Designing a minibinder for protocatechuate 3,4-dioxygenase

How can a small helical protein grip a surface made largely of loops, where greasy prolines, valines and methionine lie among histidines, serines and exposed backbone? That is the problem posed by this site on the bacterial enzyme protocatechuate 3,4-dioxygenase. Every structure and binding outcome here is computed, and none is measured.

Target sequence: MAELVGGFLMPHVPSIPTGGYGEEPWQKEASDKAFAHISKRVEELEADTVIIVGDDHYENFGPRCIPNCLIATGDVGVSAHAQTLGLTGDAIPNNEELAQHILETGYREGVDWAFAKSLDVDHSVAIPYHMSLKRLGVKAIPVYLNCVVAPLIRSRRAFEIGQSIGRAVESWDGVERVVVFGTGGISHWVGSPGMGFVNEEFDRKVLAMVEAGDIDGLIALPDEVILESAGNGALEIKNWLCAMGALPAGTTAETIAYEPIPTWITGCGFAELKPAA

Starting binder: MTKEEYKQGLKWFLENADWGLILVAHNEFSAVLYDVELESEEEREELESLLDFVVRTGPEEALERLENGEDVGIPGDEEDIELVKEALREYLEK

Folding the sequences together gives this model.
């Protein structure tokens, strides 16, 4: 039977692979070290498949048409826009049979997955893959949630979709060792006067809730409060909730790093989710 | 959000963004316009066109062409064009 052996939460801001403009040198170094640490942990966990939960950034979908949740069940490429960050355009190996099982399990449980038999992923998936997974040769299953175009996926629903993913993995007859990534956040504003501000207090509160396993507290944050306090980009904590939902009850969490980087427009939080051994 | 709020964020972005990464962030700025309180679809299209021109052209050439009053093929509010020019001047002075 396949097994969920770990999880990680991380940012996906475009400055990660190249550095931004005007950050302190130690901040980029801290980000690089956090991704390297995650890469080492994925290797130590002997993972062969990683489910990466992100949100498309208007490259495949947008205000004209956006799926509430989507899973890639076939070929995975890297978008032209993500390649401008210096990421290679090499195909990302997908675990297509497990992805198909997740889709079918979701349909039986009332998760109305959209699916892509071919998908060029944006930076929300491509950055985590390249920074932590490419050197390992592991397979990646991209998952998108709508964190960006109102009406958004509800936070409780994101967690429930994670739970469905977790059940699908545990019922899979394969022998895969599976890790889940929740990518994005924490505080950042795009296209508004808050751009460039990072709400460190909000970010540390979110990380404290993650460490405490306070799922209900995270779900209870209204979207309007998140928008006002932490920006439209902070709605990506819904991807974090999905990753947390995939892991079994009793999973513990630990912050790996936190760097508030205004020139990257983002409060960059990293955490490990550790299921009980 | 209001148009004025969007323009403040856009000004900050153009002044401070890493232009090597601007193409990716451009998609986000374009999409956010769907949440901005605008008087018409024409107004949204004008802002999108101005942003697209600046991003595709790059800061130095875009500023030069806008300063020279060149017909860049963008219908637009003169106030918005001046805001963009000011932001590009600040960026290039760094």
């Amino acid at each position: 039977m396949a097994e969920l052996v770990g999880g990680f939460l991380m940012p996906h801001v475009p400055s990660i692979p190249t550095g931004g403009y005007g950050e302190e040198p130690w901040q980029k170094e801290a980000s690089d070290k956090a991704f390297a640490h995650i890469s080492k942990r994925v290797e130590e966990l002997e993972a062969d498949t990683v489910i990466i939960v992100g949100d498309d950034h208007y490259e495949n979908f947008g205000p004209r048409c956006i799926p509430n949740c989507l899973i890639a069940t076939g070929d995975v490429g890297v978008s032209a826009h993500a390649q401008t960050l210096g990421l290679t355009g090499d195909a990302i190996p997908n675990n297509e049979e497990l992805a198909q099982h997740i889709l079918e399990t979701g349909y039986r449980e009332g998760v109305d997955w959209a699916f892509a038999k071919s998908l060029d992923v944006d930076h929300s998936v491509a950055i985590p893959y390249h920074m932590s997974l490419k050197r390992l040769g592991v397979k990646a299953i991209p998952v998108y949630l709508n964190c960006v175009v109102a009406p958004l996926i509800r936070s409780r629903r994101a967690f429930e979709i994670g739970q469905s993913i977790g059940r699908a993995v545990e019922s899979w007859d394969g022998v895969e060792r599976v890790v889940v990534f929740g990518t994005g956040g924490i505080s950042h504003w795009v296209g508004s006067p808050g751009m460039g501000f990072v709400n460190e207090e909000f970010d540390r509160k979110v990380l404290a809730m993650v460490e405490a396993g306070d799922i209900d507290g995270l779900i209870a944050l209204p979207d309007e409060v998140i928008l006002e306090s932490a920006g439209n980009g902070a709605l990506e904590i819904k991807n974090w909730l999905c990753a947390m939902g995939a892991l079994p009850a009793g999973t513990t969490a630990e912050t790996i790093a936190y760097e508030p980087i205004p020139t990257w427009i983002t409060g960059c939080g990293f955490a490990e989710l550790k299921p009980a051994a | 959000m209001t148009k004025e709020e969007y323009k403040q964020g856009l000004k900050w972005f153009l002044e401070n963004a890493d232009w090597g990464l601007i193409l990716v962030a451009h998609n986000e700025f374009s999409a956010v316009l769907y949440d901005v309180e605008l008087e018409s679809e024409e107004e949204r299209e004008e802002l999108e066109s101005l942003l697209d021109f600046v991003v595709r052209t790059g800061p130095e050439e875009a500023l030069e062409r806008l300063e020279n009053g060149e017909d860049v093929g963008i219908p637009g509010d003169e106030e918005d064009i001046e805001l963009v020019k000011e932001a590009l001047r600040e960026y290039l002075e760094k």

The binder begins with its first helix against the target loop around P193 and M195. Its second helix runs across target P14, H81, Y58 and V190.

What does F13M do, given that binder F13 in the first helix rests on target M195? The variant is a better predicted binder, and the swap is kept. Methionine lies against the same M195, so the contacts alone do not explain the gain. Its flexible chain may fit there more comfortably than a rigid ring.

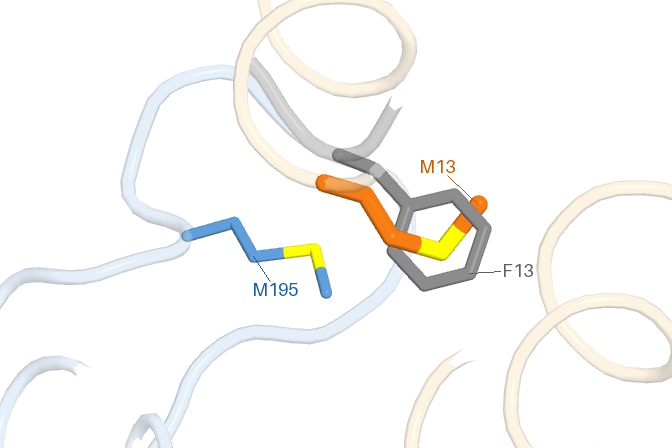
F13M beside target M195, with the old side chain gray, the new one orange and the target blue. The close-ups each come from a single predicted structure, whose polar contacts are dashed; a bond that most other predictions lack is treated as absent in the text.

How does Y6F/D18T fare? Binder Y6 in the first helix grazes target G191, while D18, in a binder loop, hydrogen-bonds to target S15 and lies against G20 and Y21. The pair underperforms badly in silico, with no reliable placement on the target. Losing aspartate's hydrogen bond is a plausible cause, although the missing tyrosine hydroxyl could also matter.

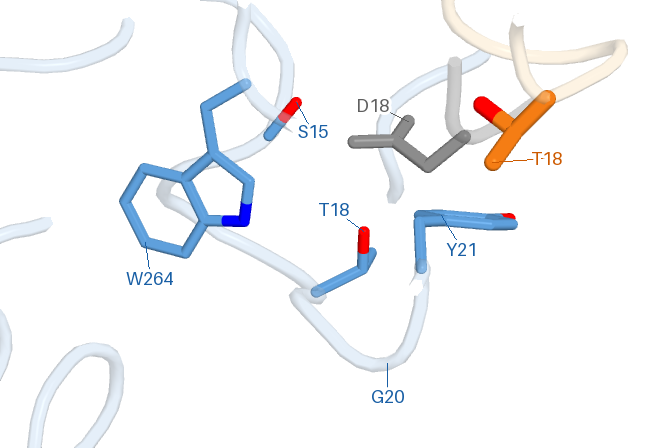
D18T with target S15, T18, G20, Y21 and W264.

What happens with G9H/E28I? Binder G9 in the first helix just reaches target S192 and M195, and E28 in the second sits against target Y58 and V190. This is a far poorer predicted binder, and its pose is uncertain. Histidine may need room that glycine does not, or branched, nonpolar isoleucine may fit badly in glutamate's place.

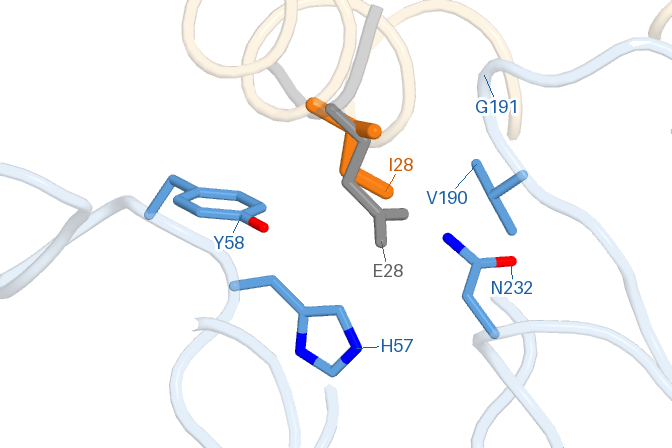
E28I with target H57, Y58, V190, G191 and N232.

What about N27E/A31Q, both in the second helix? Binder N27 skims target H57, Y58, E59 and H81, and binder A31 rests on Y58. The variant underperforms by a wide margin in silico, leaving no trustworthy contacts to read. A new negative charge near target E59 could be repelled, and glutamine could crowd Y58.

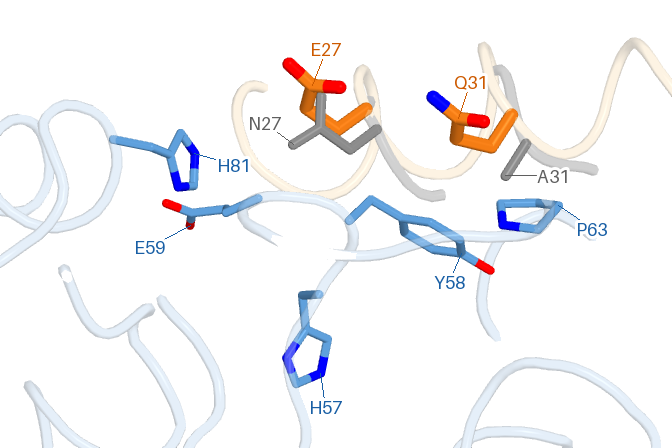
N27E/A31Q with target H57, Y58, E59, P63 and H81.

What follows from M13F/F29L? Binder M13 touches target M195, as does F29 in the second helix, which also covers target G191. The result is a poorer predicted binder. Both new residues meet M195, but L29 loses G191, while binder E28 gains packing and a hydrogen bond with target H57. Undoing the earlier methionine swap could account for the decline, so leucine's own effect is unclear.

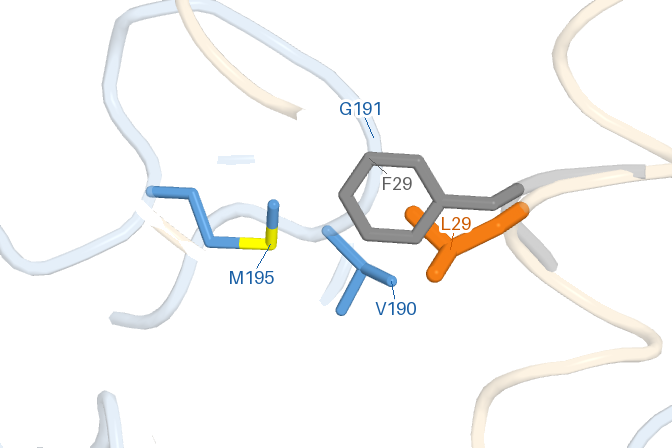
F29L with target V190, G191 and M195.

Does L83F make a difference, when binder L83 in the fifth helix has no lasting contact with the target? Predicted binding is about the same, and leucine stays. Phenylalanine does not engage the target either, which probably explains the indifference.

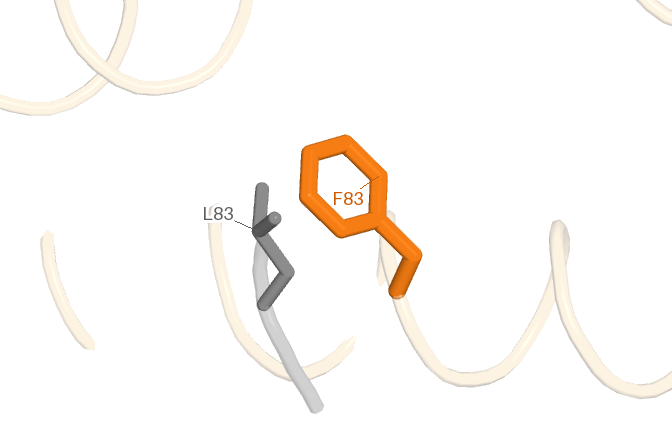
L83F, with no target residue near enough to draw.

How does E5W/H26S compare? Binder E5 in the first helix lies on target P193, and H26 in the second brushes target H81. It underperforms the best design so far in silico. The new residues keep those contacts, but binder M1 comes away from target S192. A bulky tryptophan might disturb the nearby chain end, though serine may share the blame.

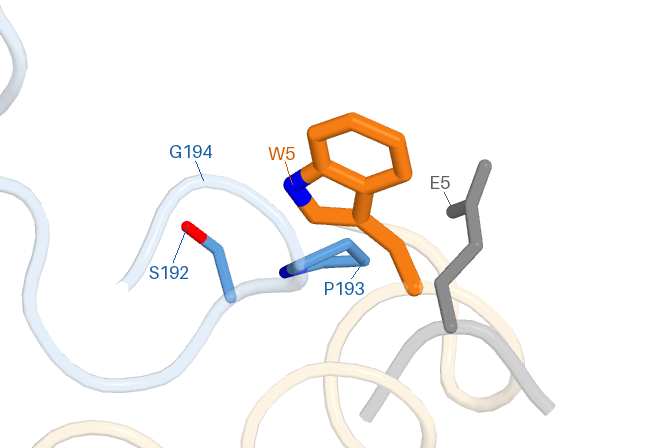
E5W with target S192, P193 and G194.

What is the effect of V32I, which adds a carbon where binder V32 in the second helix meets target G191? It gives a poorer predicted binder. Isoleucine still meets G191, but binder D18 loses its hydrogen bond to target S15 and its contact with G20, while binder L21 picks up target Y21. These distant changes suggest that extra bulk against the glycine shifts how the binder sits.

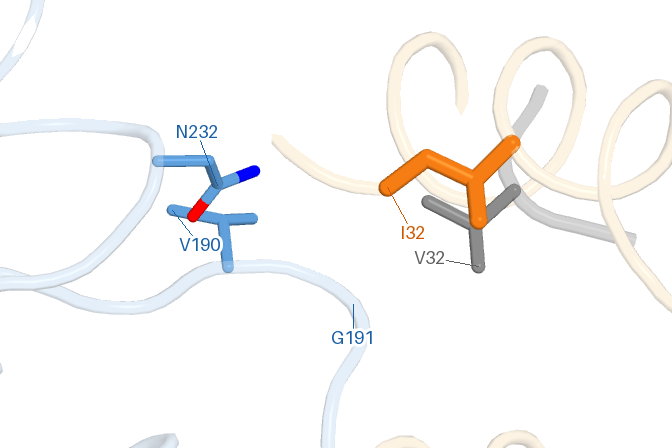
V32I with target V190, G191 and N232.

What comes of V24K, where binder V24 in the second helix nestles among target P14, L85 and H123? The variant is a much poorer predicted binder, with no dependable pose. The likely reason is that a long, charged lysine fits badly into this compact, largely nonpolar spot, where burial would strip water from its charge.

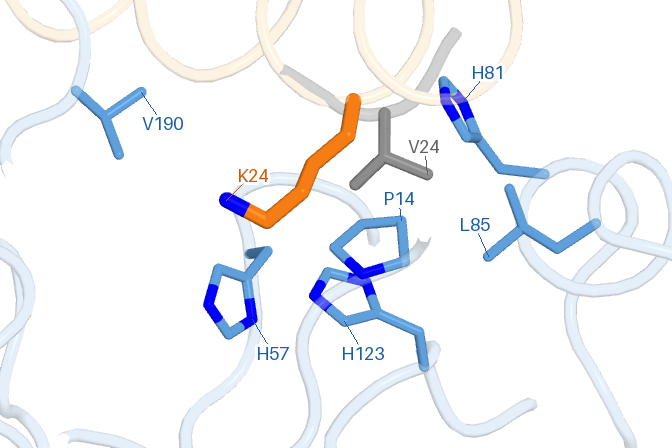
V24K with target P14, H57, H81, L85, H123 and V190.

How does the first helix respond to E5Y/Y6K? Binder E5 rests on target P193, and binder Y6 only skirts target G191. The pair strongly underperforms in silico and cannot be placed with confidence. Both variants that replace Y6 fare very poorly, hinting that it supports the binder's own structure, but each carries a second swap.

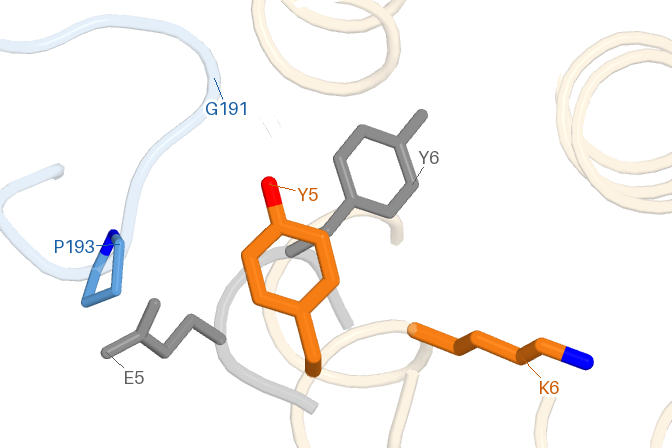
E5Y/Y6K laid onto the earlier design's pose, with target G191 and P193.

What does D18E/L23Q bring? Binder D18 hydrogen-bonds to target S15 and touches G20 and Y21, while L23 in the second helix has a backbone hydrogen bond with target H81. This is a poorer predicted binder. E18 retains only Y21, and Q23 merely grazes target H81 and T84. The lost hydrogen bonds may explain this, with glutamate perhaps too long to meet S15 despite having aspartate's charge.

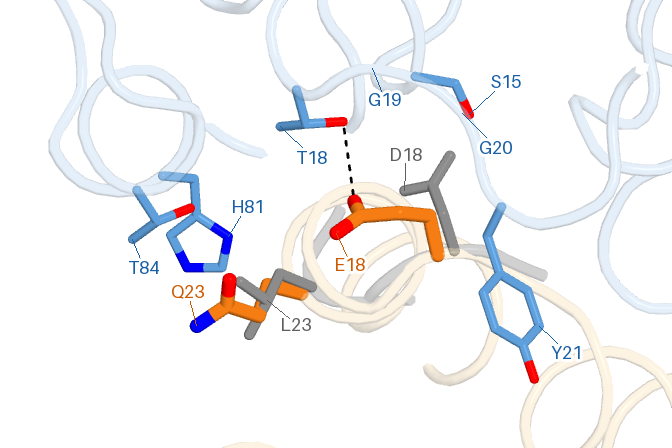
D18E/L23Q with target residues including S15, G20, Y21, H81 and T84.

Where does V24T/E60K lead? Binder V24 contacts target P14, L85 and H123, whereas E60 in the fourth helix has no regular target partner. The variant performs about equally in silico and is not adopted. T24 keeps P14 and L85 and trades H123 for target H81, with a backbone hydrogen bond there, while K60 stays clear. Threonine's valine-like shape probably lets it fit where lysine does not.

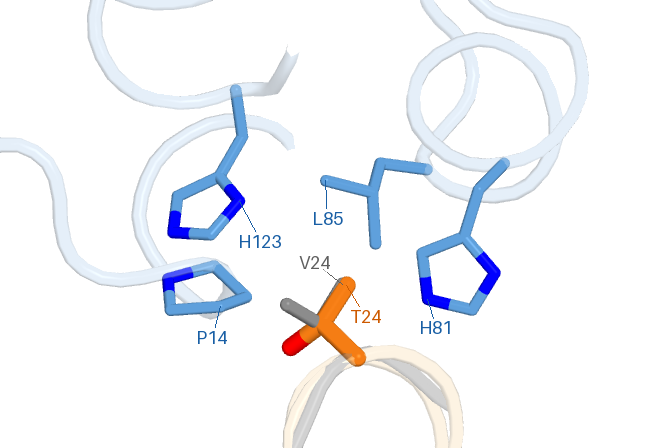
V24T with target P14, H81, L85 and H123.

What results from A17N/N27E? Binder A17, in a loop, lightly touches target T263, and binder N27 brushes target H57, Y58, E59 and H81. The outcome is a far poorer predicted binder without a reliable pose. N27E now appears in two large declines, consistent with repulsion from E59, although it is never tested alone.

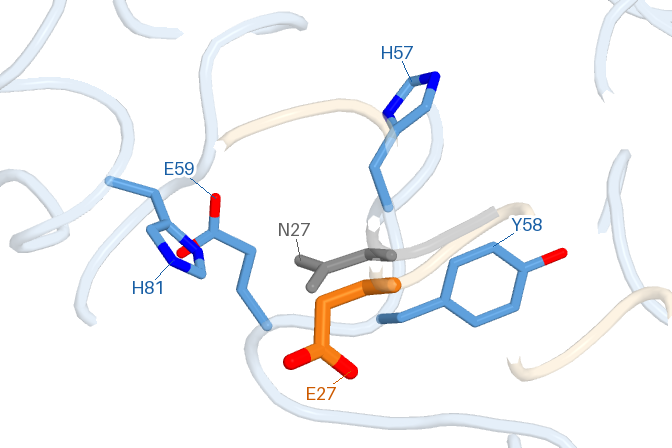
N27E with target H57, Y58, E59 and H81.

How does E5K/Q8K turn out? In the binder's first helix, E5 leans on target P193 and Q8 just reaches it. The variant underperforms in silico. The lysines make much the same contacts, which therefore offer no explanation. Positive charge may be unwelcome near the start of a helix, where acidic residues are generally more stabilizing.

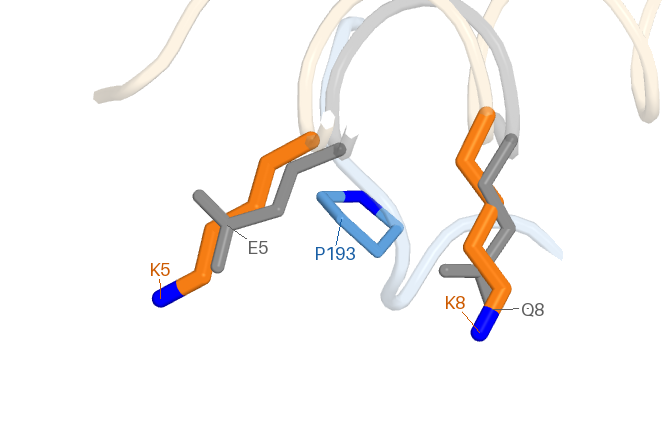
E5K/Q8K with target P193.

What about H26R/P59R? Binder H26 makes glancing contact with target H81, and P59 in the binder's fourth helix has no steady target contact. This variant outperforms the best design so far in silico, and both swaps carry forward. Neither arginine settles against the target, so direct contacts do not explain the gain. Arginine favors helices more than histidine or proline does, so either swap might steady the fold.

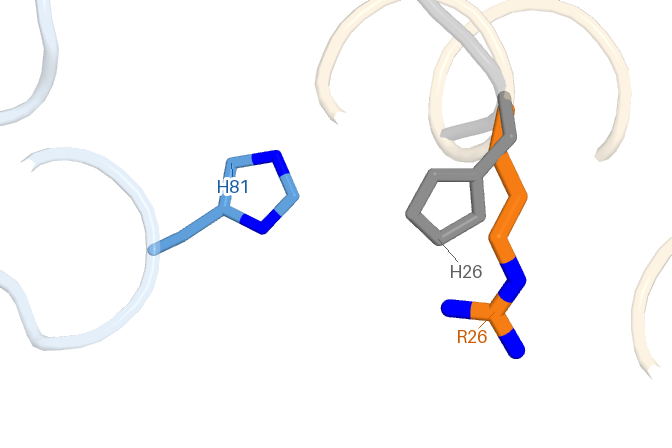
H26R with target H81.

What does M1A/E5D change? Binder M1, at the chain's tip, lies against target S192, and binder E5 against target P193. The variant is a better predicted binder, and both swaps are kept. A1 leaves the target, while D5 holds P193. Further along, binder F29 gains target V190, binder S30 meets target Y58, and binder Y34 hydrogen-bonds to Y58. Binder E28 loses Y58 and a hydrogen bond to target N232, and binder A31 loses target P63. One or both shorter side chains may let the second helix settle differently.

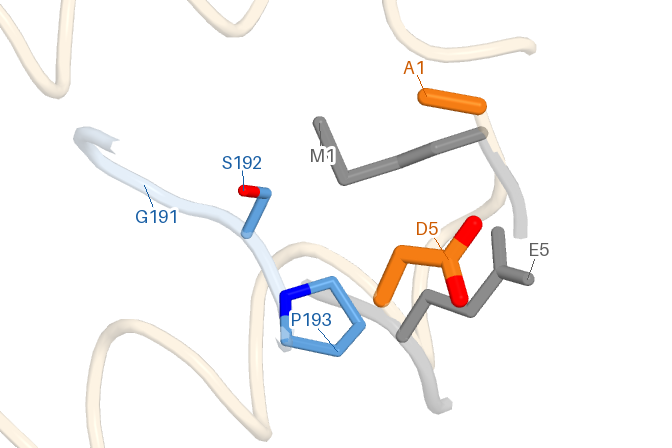
M1A/E5D with target G191, S192 and P193.

How does the second helix take G20I/N27W? Binder G20 skims target P14, T18 and L85, while binder N27 now rests on target Y58 and hydrogen-bonds to H81. The pair underperforms heavily in silico. I20 only grazes T18 and L85. W27 lies against H81 and hydrogen-bonds to it but loses Y58, and binder D18 loses its bond to target S15. Added bulk at either position may push the binder out of its seat.

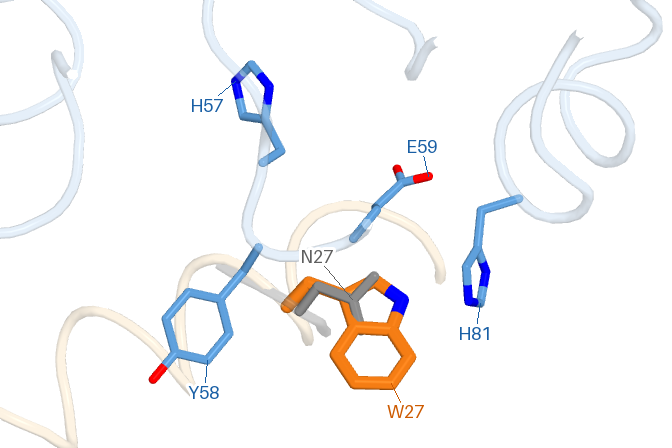
N27W with target H57, Y58, E59 and H81.

The best design overall carries M1A/E5D/F13M/H26R/P59R. It is a far better predicted binder than the start, with a confidently modelled interface.

Final sequence: ATKEDYKQGLKWMLENADWGLILVARNEFSAVLYDVELESEEEREELESLLDFVVRTGREEALERLENGEDVGIPGDEEDIELVKEALREYLEK

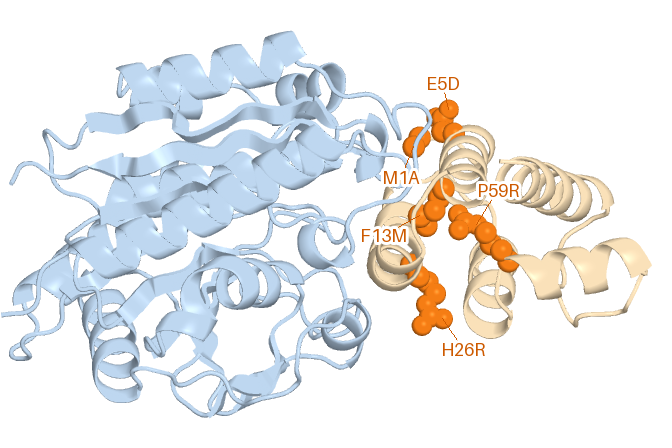
The whole final complex, with the target pale blue, the binder pale orange and side chains that differ from the start as orange spheres.

The predictions favor a binder that covers the target's loops with closely fitting nonpolar side chains. Binder W12, M13 and F29 gather around target M195, with methionine preferred to phenylalanine at position 13. Binder L21 covers target P14 and I265. Position 24 needs a compact residue such as valine or threonine against target P14 and L85, and valine at 32 suits target G191 better than isoleucine does.

Around this packing, the favored design places hydrogen bonds from binder D18 to target S15, N27 to target H81, Y34 to target Y58 and W12 to the backbone of target M195. Binder S30 and A31 also rest on Y58, and binder E28 on target V190. Alanine at position 1 with aspartate at 5, beside target P193, is favored as a pair, as are the arginines at 26 and 59, which make no steady target contact.

The predictions argue most directly against lysine at binder position 24 and extra bulk at 32. With less certainty, because the swaps come in pairs, they discourage replacing binder Y6 or D18, enlarging G9, G20 or A31, and putting glutamate or tryptophan at 27, isoleucine at 28, or an aromatic residue or lysine at 5.